Designing a minibinder against mitochondrial Cx9C motif-containing protein 4

The target was Cx9C motif-containing protein 4, mitochondrial, from Hypocreomycetidae.

Target sequence: MDWRKGQKEDLKVNPPCHPRAFELTDCLTKNGYKEEKCQSVILSLYECCEAFYRSNGESAVSASCPKPDLLRLKLMRLREESCEPASTN

Starting binder sequence: GEEEEVSEEEVERILRKLRKRGLKPDRREVRRIYSTHVRIFGNGDPEELEEFFVDVYGEVLEKRQRARRRARRAQ

Modelled complex:
Amino acid sequence: MDWRKGQKEDLKVNPPCHPRAFELTDCLTKNGYKEEKCQSVILSLYECCEAFYRSNGESAVSASCPKPDLLRLKLMRLREESCEPASTN
Amino acid sequence: GEEEEVSEEEVERILRKLRKRGLKPDRREVRRIYSTHVRIFGNGDPEELEEFFVDVYGEVLEKRQRARRRARRAQ
């Protein structure tokens, strides 16, 4: 799948997942600083961080990644929003 | 969630660090982007979050500068 295509390359750079952090920051500057317009880029960052911790253990550190507990909470919330929950008008 | 997540002292430090790199950051943009950045990347050590933001946002500003120089040369 296309979103996994770049994920291996992102794990090989220093800090791991840095290109996702760059793209997210770039997205925010182009979209009026609105997080909701960059949700797919944020999800890509968090999925890269998930793969980083899966490959390296949750004791590993990347400046581009939230800590594992926060990452899990953020992914859960983003995935709920992407599934179009009934509470959305 | 307006500007209450980040202080003006943090914003001023970020502006100074970026200006030392030869960049021209905008205060309003820094305030908005940094507060969003803190929400996305979490609540680790504030000094580490600030340094990471200066690094990655500085790269975005450098990309913007390179694009402007490239457009000038294409004239």
């Amino acid at each position: 799948m296309d979103w996994r295509k770049g994920q291996k390359e992102d794990l090989k750079v220093n800090p791991p997942c840095h290109p996702r952090a760059f793209e997210l920051t770039d997205c925010l500057t182009k979209n009026g600083y609105k997080e909701e317009k960059c949700q797919s880029v944020i999800l890509s960052l968090y999925e890269c961080c998930e793969a980083f911790y899966r490959s390296n253990g949750e004791s590993a550190v990347s400046a581009s990644c939230p800590k594992p507990d926060l990452l899990r909470l953020k992914l859960m919330r983003l995935r709920e929003e992407s599934c179009e929950p009934a509470s959305t008008n | 969630g307006e500007e209450e997540e980040v202080s003006e002292e943090e914003v001023e430090r970020i502006l100074r660090k970026l200006r030392k790199r030869g960049l021209k950051p905008d205060r309003r943009e820094v305030r908005r982007i940094y507060s969003t950045h803190v929400r996305i990347f979490g609540n680790g050590d504030p000094e580490e979050l600030e340094e990471f933001f200066v690094d990655v946002y500085g790269e975005v500003l450098e990309k913007r500068q390179r694009a402007r120089r490239r457009a000038r040369r294409a004239q």

All structures and outcomes here were predicted by computation, and none was measured in an experiment.

Step 1. The binder received three swaps: I to F at position 33, F to M at position 41 and F to L at position 52. Predicted engagement of the target waned, and the starting design remained the running best. In the binder's second helix, F33 kept the target's Y33 but lost L28, while M41 gave up the target's L24 and L45. In the third helix, L52 added contact with the target's H18. Thinner hydrophobic packing may explain the decline, though no single swap could be blamed.

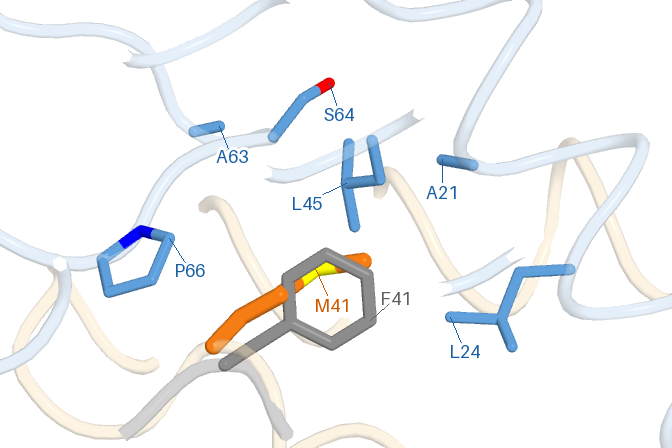
F to M at position 41 near the target's A21, L24, L45 and S64, with the old side chain gray, the new one orange and target residues blue. These views use one predicted model apiece and draw its polar contacts as dashes; the description keeps to bonds found in a majority of the models.

Step 2. The swap was F to Y at position 52. Its predicted effect on affinity was beneficial, and the variant became the running best. Phenylalanine had rested on the target's A21, A63 and S64. Tyrosine kept those contacts, reached P15 and H18, and formed hydrogen bonds to H18 and S64. The added hydroxyl apparently found polar partners while the ring went on packing, outweighing some contacts lost elsewhere.

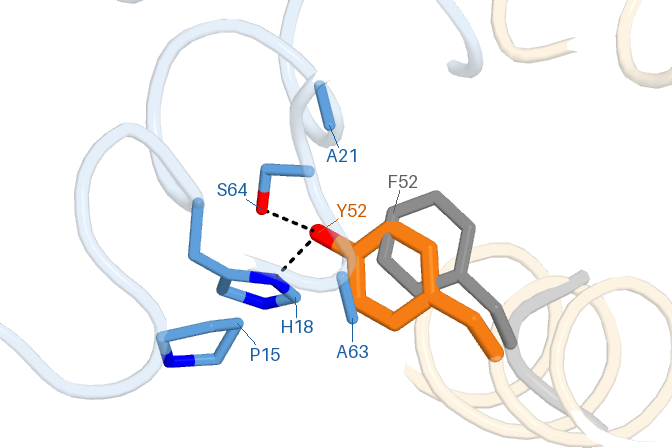
F to Y at position 52, with the target's P15, H18, A21, A63 and S64.

Step 3. This step combined E to S at position 29, F to Y at position 41 and E to M at position 59. In sum, the prediction was a setback, and the swaps were dropped. S29 preserved the hydrogen bond to the target's Y33, and Y41 traded the target's A21 for C65. M59 still touched the target's F22 but could not replace glutamate's hydrogen bond to H18, a plausible source of the loss.

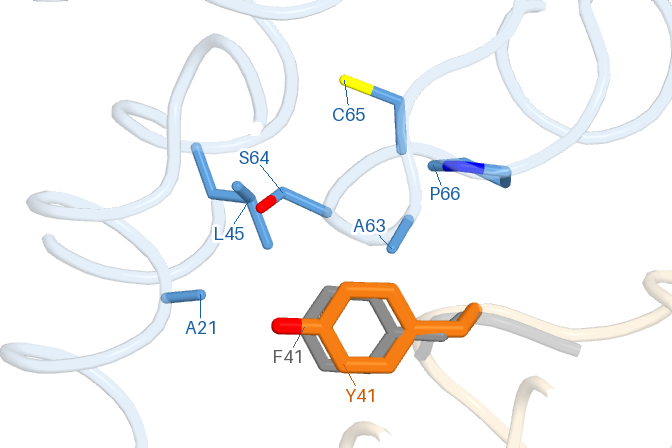
F to Y at position 41, with the target's A21, L45, S64 and C65.

Step 4. With R to Q at position 32, the model showed steady binding, and the running best stood. Both side chains lay against the target's Y33, suggesting that this second-helix contact did not depend on a positive charge.

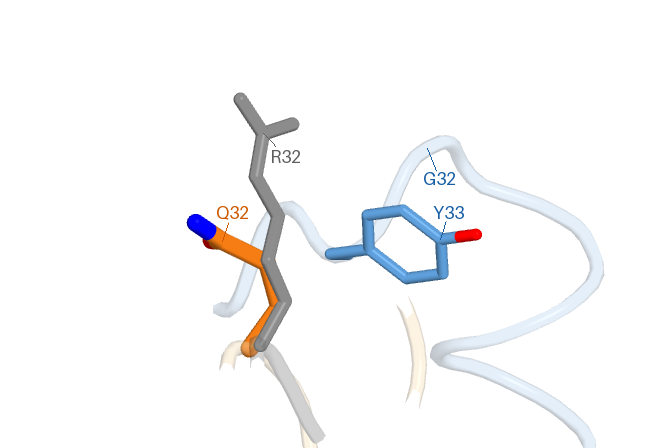
R to Q at position 32, beside the target's G32 and Y33.

Step 5. The swaps were G to E at position 44, R to K at position 64 and Q to M at position 65. The prediction flagged a possible affinity gain, and all three entered the running best. Arginine had only grazed the target's T29, whereas K64 packed against it, hydrogen-bonded to it and formed a salt bridge with the target's D26. The binder's H37 also gained a hydrogen bond to the target's T25. E44, in a loop, stayed at the fringe of the interface, and M65 made no lasting contact. Lysine was therefore the likeliest contributor, although it was not tested alone.

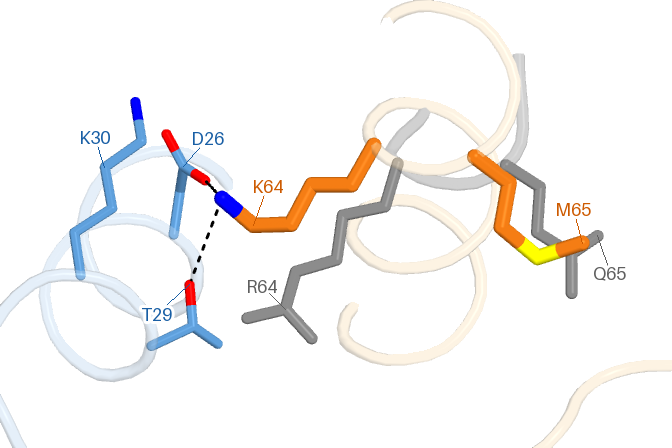
R to K at position 64 and Q to M at position 65, with the target's D26, T29 and K30.

Step 6. Introducing R to K at position 39, I to Y at position 40 and E to N at position 59 was predicted to lower binding sharply, so none was kept. K39 gained a salt bridge with the target's E35 but lost a backbone hydrogen bond with K74. Y40 also reached the target's E35 while leaving L24, and N59 lost the hydrogen bond to the target's H18. The new polar contacts seemed a poor exchange for the old interactions.

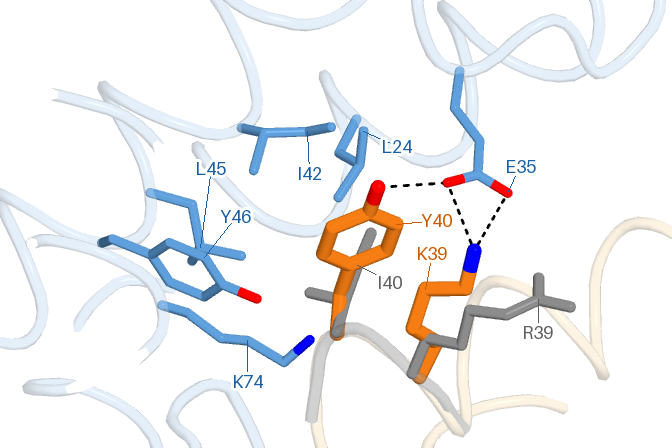
I to Y at position 40 and R to K at position 39, with the target's L24, E35, Y46 and K74.

Step 7. Next came R to M at position 32, I to M at position 40 and V to I at position 60. Modelled engagement weakened, and the running best was retained. All three side chains kept their packing partners, but M40 lost the backbone hydrogen bond with the target's Y46. The binder's Y57 also left the target's T25, and its K64 no longer hydrogen-bonded to the target's T29. Similar greasy side chains may thus have shifted the fit enough to disturb polar contacts.

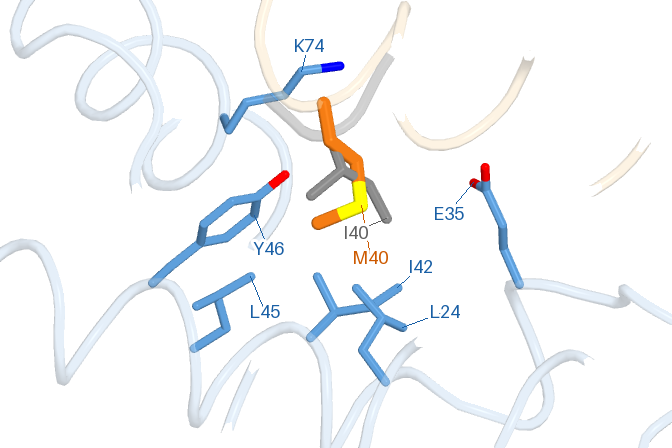
I to M at position 40, with the target's L24, I42 and Y46.

Step 8. The binder took R to L at position 32, I to V at position 40 and F to Y at position 41. Little effect on affinity was predicted, and the swaps were not adopted. L32 still covered the target's Y33. V40, branched like isoleucine but shorter, lost the target's I42 yet held L24 and Y46, including the backbone hydrogen bond. Y41 kept the target's L45 and S64 and added C65. These conservative changes at positions 40 and 41 appeared tolerable together.

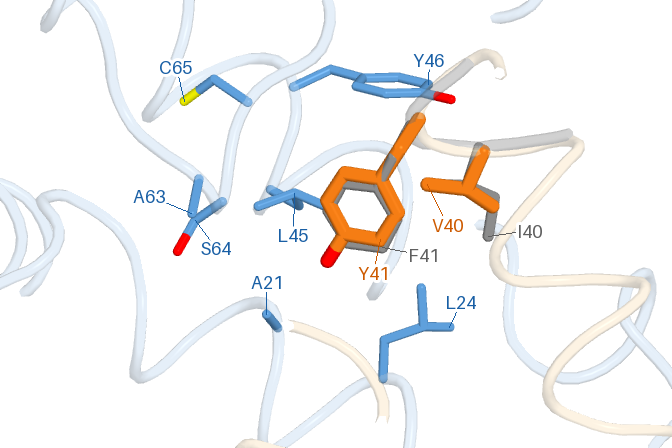
F to Y at position 41 and I to V at position 40, with the target's L24, L45, Y46, S64 and C65.

Step 9. The single swap F to L at position 41 amounted to a predicted setback and was discarded. Leucine touched the target's S64 and C65 but no longer reached L45, and the neighboring binder residue I40 lost the target's L24. In these surroundings, the smaller side chain probably filled the hydrophobic patch less well.

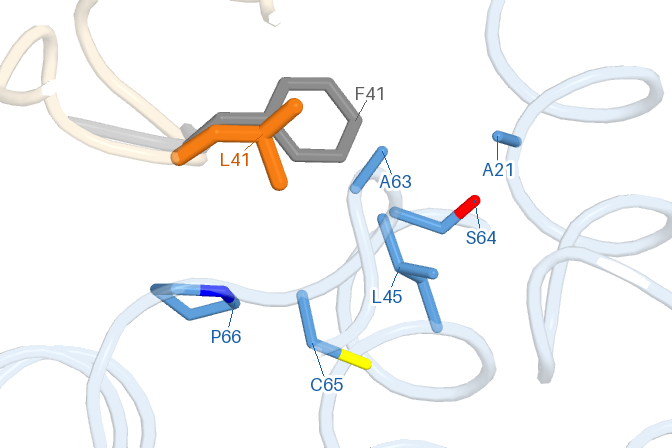
F to L at position 41, with the target's L45, S64 and C65.

Step 10. With E to W at position 44, the model showed looser binding, so glutamate stayed. It had only brushed the target's K67, whereas tryptophan packed against V61 and K67 and hydrogen-bonded to the backbone of C65. The contacts did not explain this result: a larger footprint brought no predicted benefit.

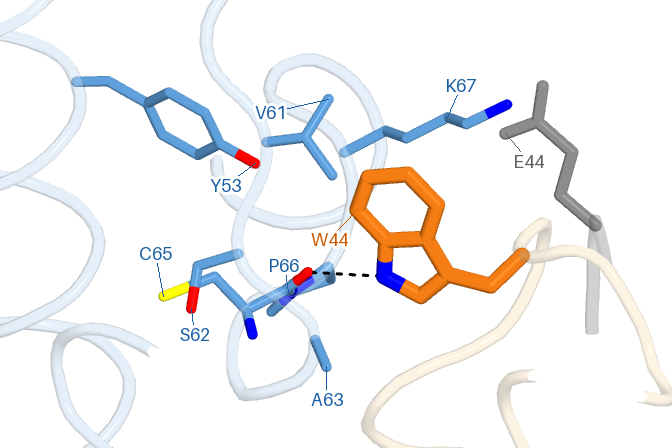
E to W at position 44, with the target's V61, C65 and K67.

Step 11. This step joined G to A at position 42, Y to F at position 52 and K to R at position 64. The prediction flagged a large loss of affinity, and the running best held. A42, like glycine, hardly met the target's L70. The two reversions removed the hydrogen bonds to the target's H18, S64 and T29 and the salt bridge with D26. Arginine carries the same charge as lysine, so geometry presumably mattered at position 64 as well.

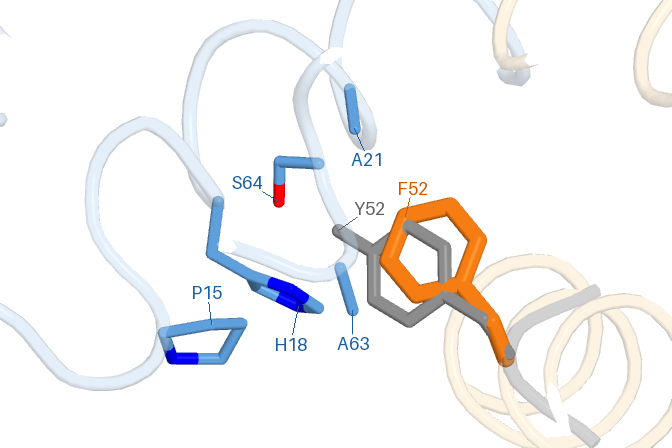
Y to F at position 52, with the target's P15, H18, A21, A63 and S64.

Step 12. Introducing I to V at position 33, H to V at position 37 and F to L at position 41 was predicted to leave binding about intact, and the running best was unchanged. V33 kept only the target's Y33, V37 lost the hydrogen bond to T25, and L41 touched only C65. Elsewhere, the binder's I40 gained the target's E35 and its V56 gained A21, but the contacts offered no clear reason for the neutral result. The cost of leucine in step 9 seemed to depend on its neighbors.

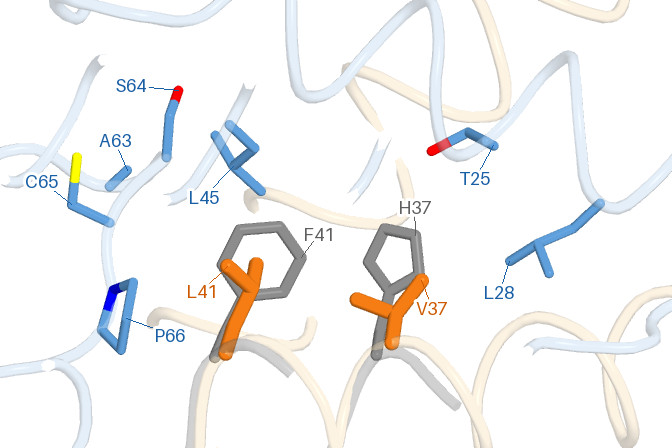
F to L at position 41 and H to V at position 37, with the target's T25, L28, L45 and C65.

Step 13. After I to H at position 40, predicted engagement waned, and isoleucine was kept. Histidine hydrogen-bonded to the target's E35 but lost the packing on L24 and the backbone hydrogen bond with Y46. Like tyrosine in step 6, a polar ring seemed less suited to this largely hydrophobic site than a compact aliphatic side chain.

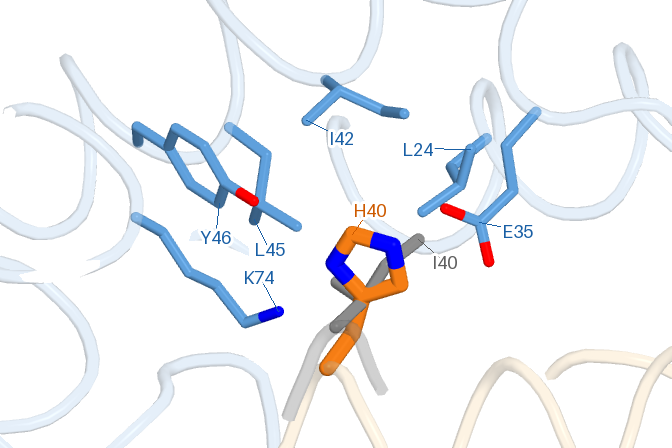
I to H at position 40, with the target's L24, E35, I42 and Y46.

Step 14. The swaps were I to F at position 40, V to H at position 60 and K to W at position 64. Their predicted effect on affinity was strongly detrimental, and they were dropped. F40 lost its hold on the target's Y46, H60 moved from the target's F22 and D26 toward T29, and W64 made no stable contact. Both helices had lost interactions, so the damage could not be assigned to any one ring.

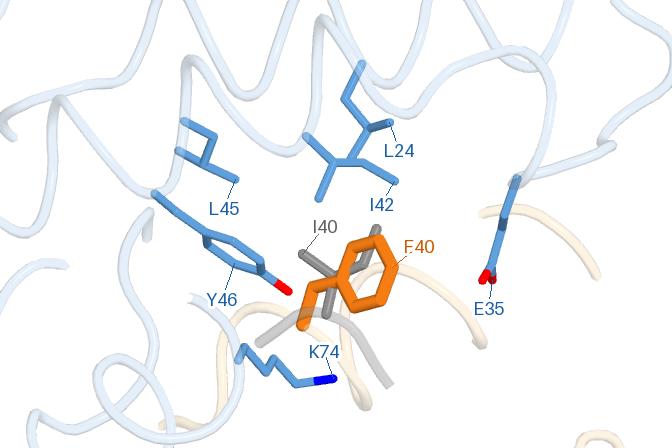
I to F at position 40, with the target's L24, E35, I42 and Y46.

Step 15. Together, R to Q at position 39, Y to Q at position 52 and V to G at position 60 made for a major predicted setback and were discarded. Q39 lost the backbone hydrogen bond with the target's K74. Q52, though polar, reproduced neither tyrosine's hydrogen bonds nor its close packing. G60 had no side chain to rest on the target's F22, T25 and D26, and glycine may also have destabilized the helix.

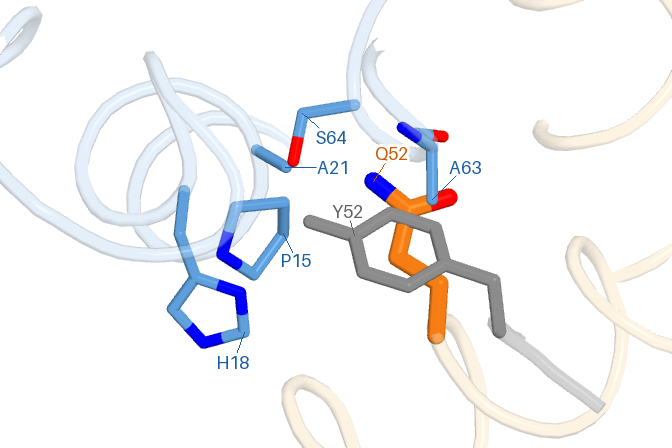
Y to Q at position 52, with the target's P15, H18, A21, A63 and S64.

Step 16. With I to N at position 33, the model showed looser binding, and the running best stood. Asparagine kept the target's Y33 and hydrogen-bonded to T29 but lost L28, while the binder's H37 and K64 lost their hydrogen bonds. Valine had also lost the target's L28 in step 12 without a net penalty, so the polarity of the amide may have been the greater problem.

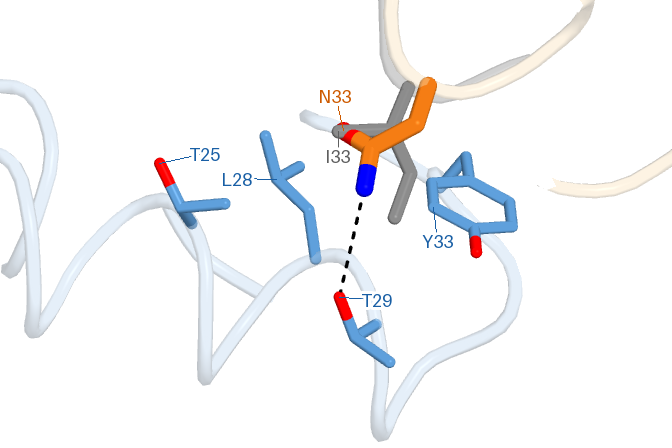
I to N at position 33, with the target's L28, T29 and Y33.

Step 17. For Y to R at position 52, the prediction flagged a possible affinity loss, and tyrosine stayed. Arginine touched the target's P15 and A63 but lost H18, A21 and S64, along with the hydrogen bonding. Length and hydrogen-bond donors apparently could not replace a flat ring tipped with a hydroxyl.

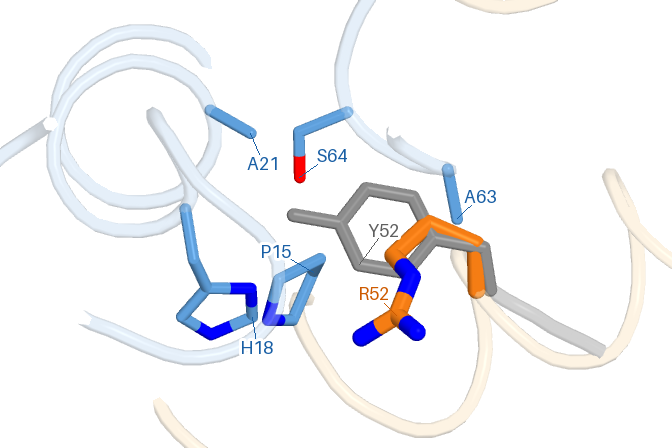
Y to R at position 52, with the target's P15, H18, A21, A63 and S64.

Step 18. Introducing H to S at position 37, R to Y at position 39 and K to E at position 64 was predicted to lower binding greatly, so none was adopted. S37 lost the target's T25, while Y39 kept the backbone hydrogen bond with K74 and added packing on E35. E64 forfeited the salt bridge and placed a negative charge near the target's acidic D26. That reversal was the likeliest cause, since step 12 had tolerated the loss of the binder's H37.

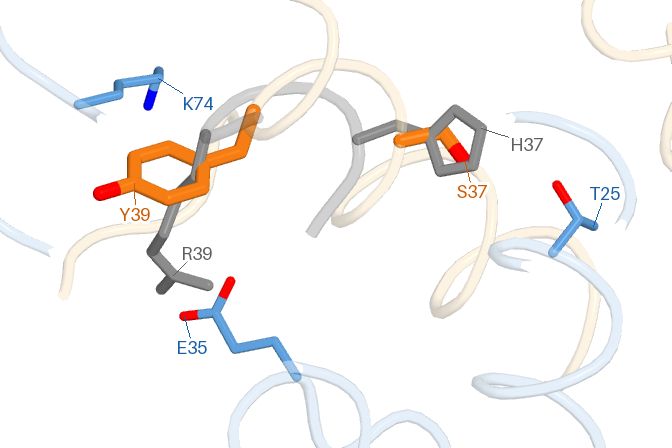
R to Y at position 39 and H to S at position 37, with the target's T25, E35 and K74.

Step 19. The binder received Y to F at position 52, Y to I at position 57 and K to A at position 64. Predicted engagement fell steeply, and the running best remained. F52 again lost the hydrogen bonds to the target's H18 and S64, I57 only skimmed T25, and A64 was too short to reach D26 or T29. As in step 11, giving up the binder's Y52 and K64 together accompanied a large decline.

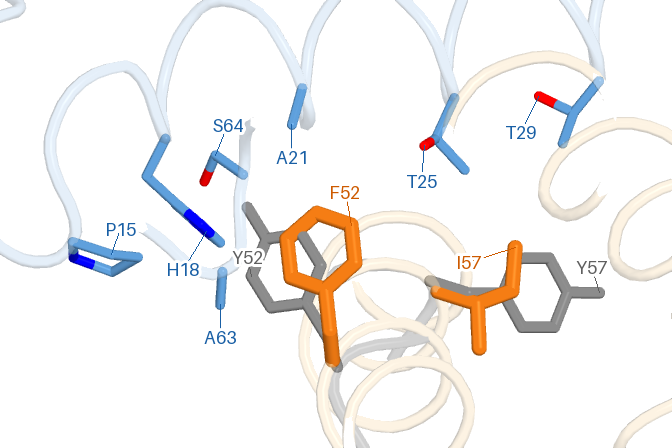
Y to F at position 52 and Y to I at position 57, with the target's H18, T25, T29 and S64.

The best design overall came from step 5. It carried F to Y at position 52, G to E at position 44, R to K at position 64 and Q to M at position 65. It was predicted to bind far better than the start, with a confidently modelled interface.

Final binder sequence: GEEEEVSEEEVERILRKLRKRGLKPDRREVRRIYSTHVRIFGNEDPEELEEYFVDVYGEVLEKKMRARRRARRAQ

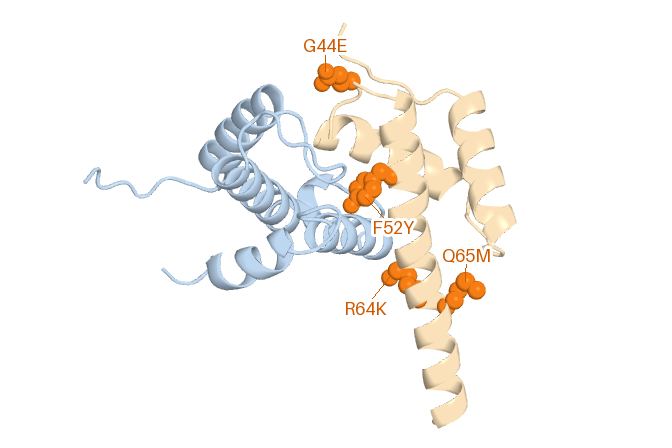
The final complex, with the target pale blue, the binder pale orange and side chains that differ from the start as orange spheres.

Against this target, the predictions favored hydrophobic packing reinforced by well-placed polar groups. The clearest preference was for tyrosine at binder position 52, packing among the target's P15, A21 and A63 and hydrogen-bonding to H18 and S64. Lysine at position 64, facing the target's D26 and T29, also appeared important, though it was only ever changed alongside other residues. Similarly indirect evidence supported E59 for the target's H18, V60 against its F22, T25 and D26, and R39 near its K74.

In the second helix, the predictions favored a compact, branched side chain at position 40 for the target's L24 and Y46, an aliphatic one at position 33 and, with less certainty, an aromatic one at position 41. Position 32 was permissive. They weighed against rings at position 40, asparagine at 33, tryptophan at 44, any tested replacement of tyrosine at 52 and a negative charge at 64.